# Swapping side chains on a minibinder against the resolvase Hjc

The target was the Holliday junction resolvase Hjc from Methanomicrobiales, or possibly one domain of it: MSDFERDIVKCFNEYFERTGAKGYAYRLKQSRFITQYVDVLSDSLDPRYYLAIECKSLKGKKLYFTQHFHEDKDGVHQVDAISEFIHKTGRQGFLAVEFRAGAGKPKEAYLLPWDLVIEFRKKNAGISKEDFSAGIRLERSGGGYTLSGPIQNH

The starting design was a minibinder of 84 residues: GKAEVRRNIRDFAAILRRQPNRRMDYLDRDARRRLRRLRDFLRRRYPGLADVDEADIFDAAREIVDGEGGDENSEDLRDILDLV

A model of the two together, with the target as the first chain:
């Protein structure tokens, strides 16, 4: 239950409240009875907002598929497990990444469509902050983040 | 003060030293709870730390552990203390 996960839930629910878009974002609680594949879900009849969001907060400028992800007990990489969940549920998938520079220093956060996460993984050890320009930049405000425009429908 | 903040982060570093893996997502339940309580305490006690994250505290503690218990080389600890 990270601070960034809470920020992402708040970001989407404030967006829904501000714009009138129909959606409800929430975090899954850890459970021994139900496998939990992503950090944040959003439920909506609008497919743009029927979401599965994995959240990563890191210090530095590059997300690494080894360092910042894990494998389950069967050796299944987290990206593969999440990809299966997205496929099975029909949710629109995103990777949310927060790039920190240390306490009291500016933070930057982005949403990257899951299809692009898969594409980067095919040929790269990670995804740089510059590569996240292919996604959506979240605006820093009020100790959290703001989604400034609509999510594209896939 | 700074001495109190430093002491509390060192105390968490001692807990982290005993963890089998020094990644934040692999902390056991007790260590995760202690980290959250430390973050809440620092945010409440020090106005300059009102926005400090668990991840910032964790990084400072890990750097103390990796530096063999010396905290002079932790940039993350220094950044936190500068806000106190």

The site on Hjc was largely basic. The target presented Lys59 and Arg100 on strands, and a loop carrying the small residues Ala103 and Gly104 along with Lys105 and Lys107. Its Asp3 and Glu98 added negative charge, and another of its loops held Gln67, Phe69 and His70.

All structures and binding effects described here were predicted by computation, not measured. Each step was compared with the reference, meaning the best design up to that point.

## Step 1: R23P + A55D + R62Q

In the binder, loop residue Arg23 hydrogen-bonded to the backbone of target Gln67. On helix 3, Ala55 rested against target Arg100, while Arg62 had no lasting partner.

The variant was inferior by the score. Pro23 lost the hydrogen bond, and Gln62 stayed unengaged. Asp55 still met target Arg100 but brought a negative charge near target Glu98. Either the lost bond or that repulsion could have been responsible.

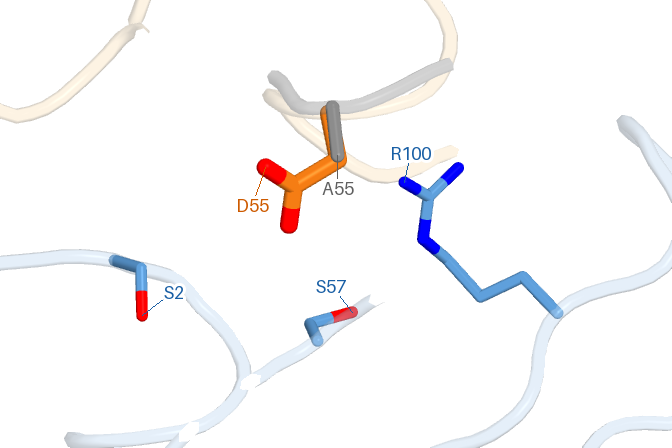
A55D is shown with target Ser2, Ser57 and Arg100, with the old side chain gray, the new one orange and target residues blue. These views use one predicted model apiece and draw its polar contacts as dashes; the text goes by what most predictions agree on, which may be fewer bonds.

## Step 2: E54M

Binder Glu54, on helix 3, made a backbone hydrogen bond to target Asp3, with the two acidic side chains close together.

Methionine proved superior by the score and entered the reference. It kept the bond and packed against target Ser2 and Asp3, while binder Arg36 no longer sat near target Arg6. Replacing a repelling charge with a flexible, neutral surface probably explained the gain.

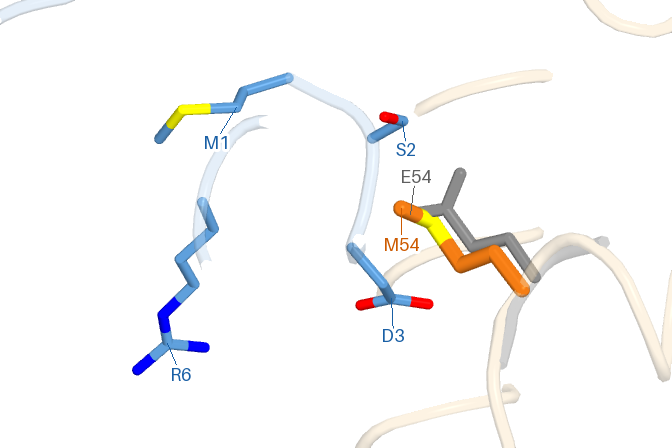
E54M is shown with target Met1, Ser2, Asp3 and Arg6.

## Step 3: D82N

Asp82, on binder helix 4, had no persistent contact with Hjc. The score left this swap about level with the reference, so it was not kept. Asn82 found no partner either, suggesting that this charge mattered little.

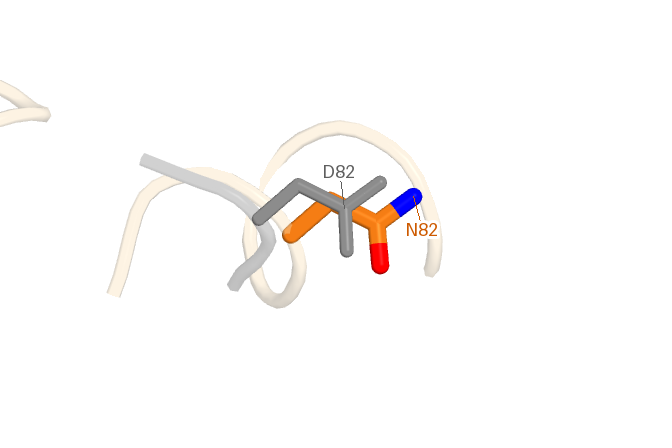
D82N is shown, with no target residue near enough to draw.

## Step 4: D51E + I80V

Binder Asp51, in a loop, only brushed target Lys107, and Ile80 on helix 4 grazed target Ala103.

The pair was roughly equivalent by the score, and the reference stood. Both light contacts remained, Glu51 also skimmed target Gly143, and binder Asp79 settled against target Ala103. These conservative swaps apparently preserved the local chemistry.

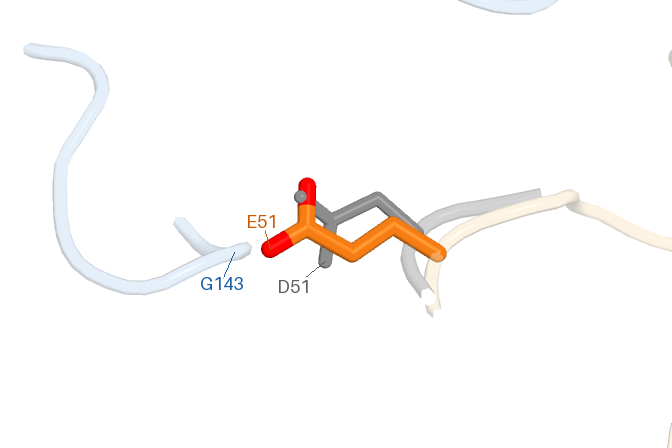
D51E is shown beside target Gly143.

## Step 5: Y26E + L83F

The binder's loop residue Tyr26 lay against target His70, and Leu83 on helix 4 covered target Ala103 and Gly104.

By the score, the result was far inferior. Phe83 kept the same partners, but Glu26 lost contact and binder Arg23 lost its bond to target Gln67. New contacts from binder Asp51 to target Lys107 and binder Asp79 to target Lys59 did not compensate. Removing the tyrosine ring may have loosened its loop, although neither swap was tested alone.

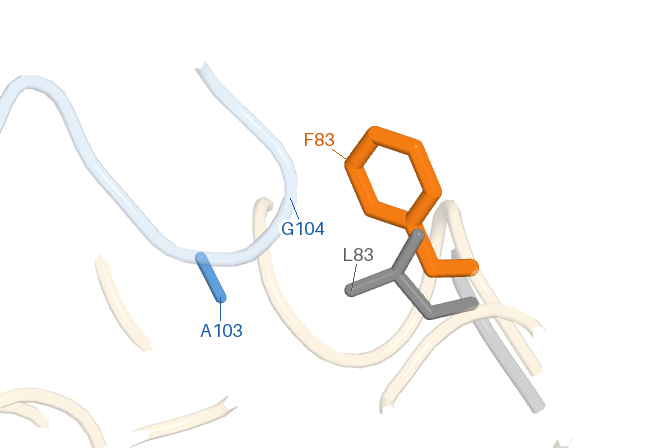
L83F is shown with target Ala103 and Gly104.

## Step 6: A55T

Binder Ala55 presented just a methyl group to target Arg100. Threonine there was far inferior by the score, and the binder could no longer be placed reliably on Hjc. No contacts could therefore be read. Threonine branches next to the backbone, which may have suited this helical, closely packed position poorly.

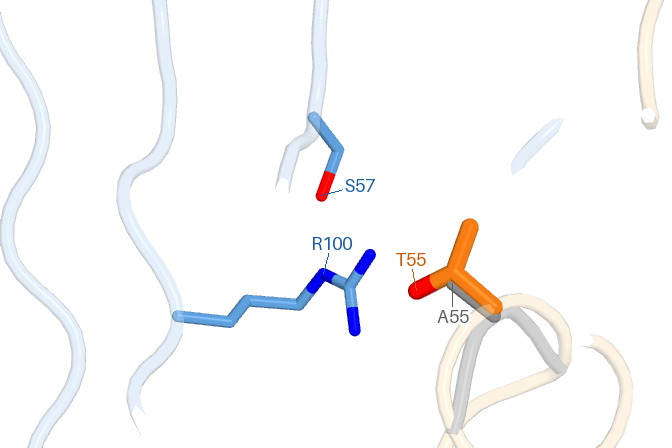
A55T is shown with target Ser57 and Arg100.

## Step 7: A55S + D59E

Both helix 3 residues engaged target Arg100, Ala55 by packing and Asp59 through a salt bridge.

The score rated the combination far inferior. Ser55 still packed there, but Glu59 hardly reached the arginine. Binder Arg23 also lost its bond to target Gln67, while binder Asp51 gained one to target Lys107. The longer acid may have misplaced its charge, though serine's polarity could also have cost something.

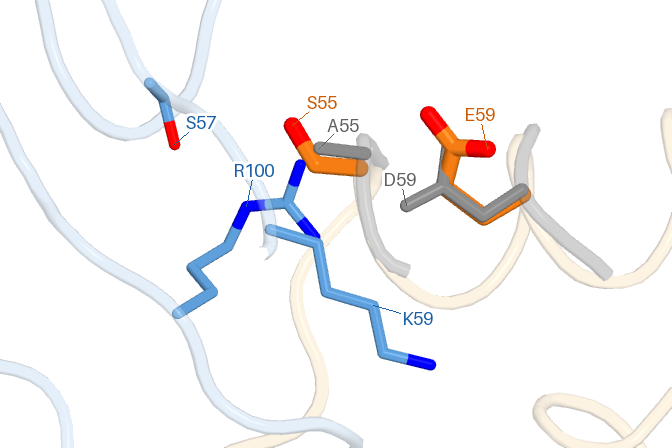
A55S + D59E is shown with target Ser57, Lys59 and Arg100.

## Step 8: R37D + L49A

Neither Arg37 on binder helix 2 nor Leu49 in a binder loop made a sustained contact with Hjc.

This pair was superior by the score and joined E54M in the reference. The new residues also stayed off the target, but binder Asp51 gained salt bridges to target Lys107 and Arg140, plus a backbone hydrogen bond to that lysine. Binder Tyr26 lost its packing on target His70, and binder Arg43 its bridge to target Asp3. The swaps probably acted indirectly, perhaps by letting the Asp51 loop resettle or by making the binder more negative.

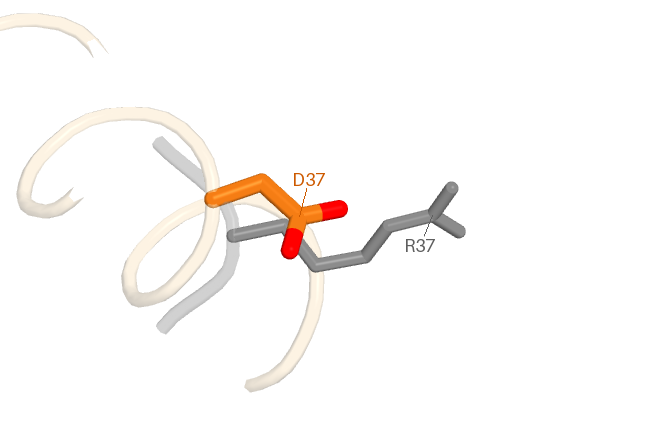
R37D is shown, with no target residue within drawing range.

## Step 9: R23G + A55I

Binder Arg23 now only skimmed target Gln67, His68 and Phe69, while binder Ala55 still sat on target Arg100.

The variant came out far inferior by the score. Gly23 made no stable contact, Ile55 stayed on the arginine, and binder Asp76 stopped packing against target Lys59. Isoleucine branches as threonine does, which suggested a similar problem, but glycine could also have slackened its loop.

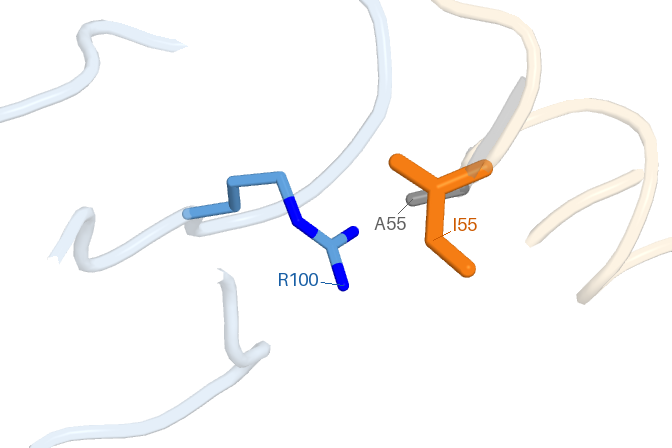
A55I is shown with target Arg100.

## Step 10: A55W

This swap put the largest side chain in place of binder Ala55, next to target Arg100. Tryptophan was inferior by the score, even though it packed against both Ser57 and Arg100 of the target. Its penalty was milder than threonine's had been, so shape seemed to matter more than volume alone.

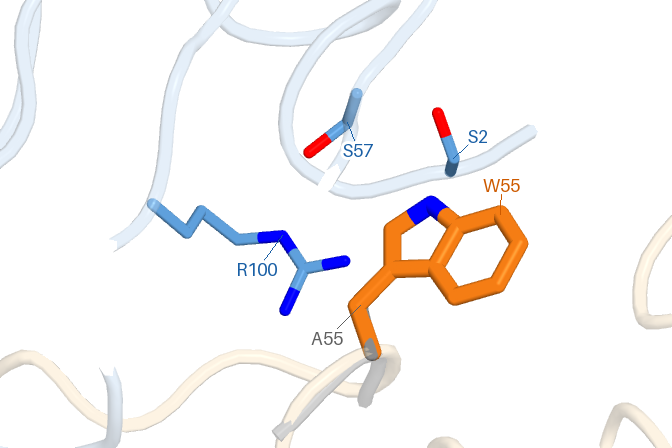
A55W is shown with target Ser2, Ser57 and Arg100.

## Step 11: D53T + M54E

Binder Asp53, in a loop, formed a salt bridge with target Lys107 while lying against target Asp3 and near target Glu98. Binder Met54 packed against target Ser2 and Asp3.

Together the swaps were far inferior by the score. Thr53 escaped the repulsion but lost the bridge, and binder Asp51 lost its backbone bond to the same lysine. Glu54 again put an acid beside target Asp3. These changes likely outweighed the restored bridge from binder Arg43 to target Asp3.

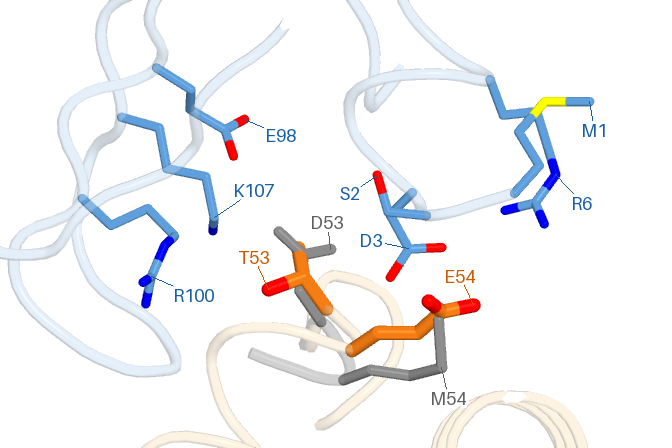
D53T + M54E is shown with target residues including Ser2, Asp3, Glu98 and Lys107.

## Step 12: R32Q + F58L + R78Q

Arg32, Phe58 and Arg78 sat on binder helices 2, 3 and 4, all without a regular target partner.

The score found this trio superior, and it was carried forward. Only Gln32 reached Hjc, lightly touching its Met1. Elsewhere, binder Arg23 gained a hydrogen bond to the backbone of target Phe69, and binder Tyr26 one to target His70, although binder Asp25 approached target Glu5. Better seating of that binder loop was a plausible cause, but no single swap could be credited.

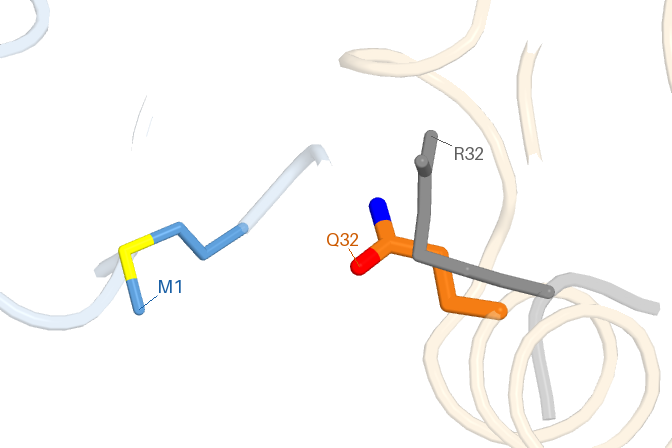
R32Q is shown with target Met1.

## Step 13: D56W + E75Y + D76Q

On binder helix 3, Asp56 paired with target Arg100 and packed against target Ala103. On helix 4, Asp76 formed a salt bridge with target Lys59, which binder Glu75 only grazed.

The outcome was far inferior by the score, with no trustworthy model of the complex. Removing three acids facing a basic surface was a likely cause, possibly compounded by the bulky rings.

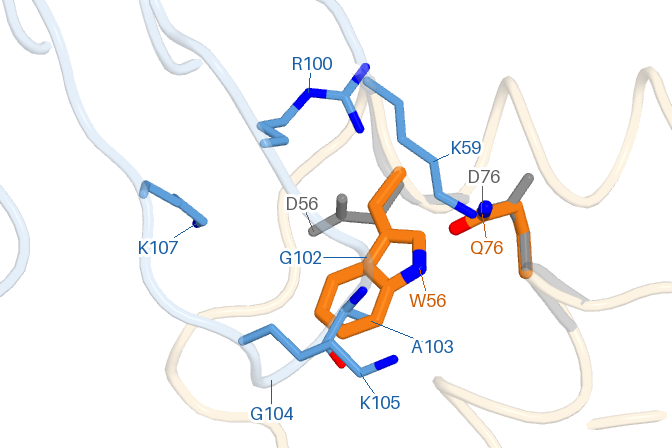
D56W + D76Q is laid onto the earlier design's pose, with target residues including Lys59, Arg100 and Ala103.

## Step 14: R39D + D51R

Arg39 on binder helix 2 paired with target Asp3, close to target Arg6. Binder Asp51 held target Lys107 and Arg140.

Reversing both charges gave a design far inferior by the score. Asp39 now faced the like charge of target Asp3, and Arg51 merely brushed target Gly104 and Lys107. Lost salt bridges at either position could have accounted for the drop.

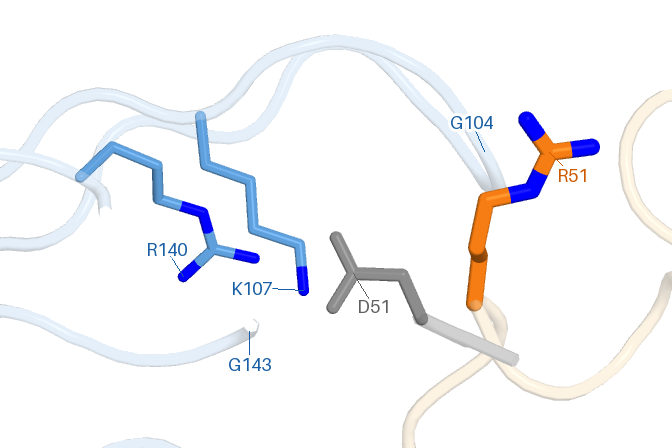
D51R is shown with target Gly104, Lys107, Arg140 and Gly143.

## Step 15: L83S

Leu83, near the binder's C-terminus, lay across target Ala103 and Gly104. This single swap was far inferior by the score. Serine scarcely touched either residue, probably because it was too short and polar to cover the surface they offered.

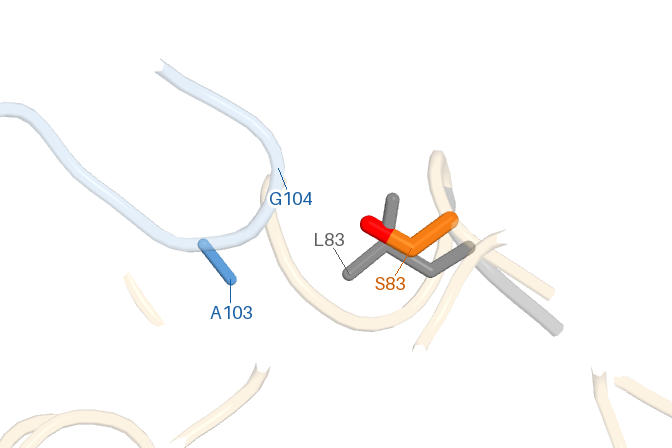
L83S is shown with target Ala103 and Gly104.

## Step 16: R23Q + M24Y + R39Y

Binder Arg23 hydrogen-bonded to the target backbone at Gln67 and Phe69. Its neighbor Met24 grazed target Ser2, and binder Arg39 paired with target Asp3.

By the score, this variant was far inferior. Gln23 and Tyr39 kept only faint contact, while Tyr24 packed against target Met1. Binder Asp51 also lost its bridge to target Arg140, and binder Met54 its packing on target Ser2. The new packing probably could not replace the arginines' polar contacts.

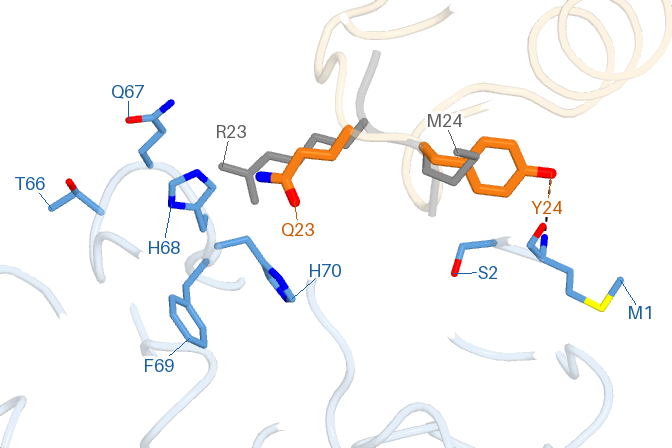
R23Q + M24Y is shown with target Met1, Ser2 and Thr66 through His70.

## The design with R32Q + R37D + L49A + E54M + F58L + R78Q

The best design was the reference established in step 12: GKAEVRRNIRDFAAILRRQPNRRMDYLDRDAQRRLRDLRDFLRRRYPGAADVDMADILDAAREIVDGEGGDENSEDLQDILDLV

It was far superior to the start by the score, and its interface was predicted with confidence. Of its six swaps, only E54M made firm contact with Hjc.

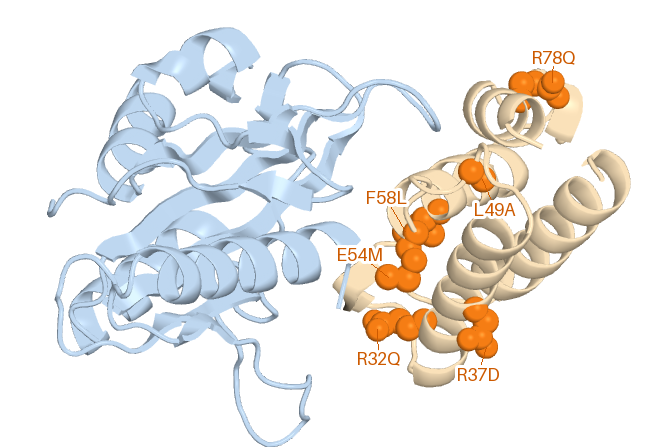
The whole final complex is shown with the target pale blue, the binder pale orange and side chains that differ from the start as orange spheres.

## What Hjc wanted from a binder

The predictions favored binder acids facing the target's bases: Asp51 and Asp53 at target Lys107, Asp51 also at target Arg140, Asp56 and Asp59 at target Arg100, Asp76 at target Lys59, and Asp79 at target Lys105. Around target Asp3, they favored a neutral packing residue at binder position 54, with salt bridges from binder Arg39 and Arg43.

The preferred binder also kept alanine at 55, a hydrophobic leucine at 83, and Arg23 and Tyr26 as hydrogen-bonding partners for the target's Gln67 to His70 loop. Positions outside the interface were worth varying, since two groups of such swaps improved predicted binding.

The clearest things to avoid, each isolated by a single swap, were glutamate at 54, threonine or tryptophan at 55, and serine at 83. Combined swaps also argued against removing or reversing the charges that formed salt bridges.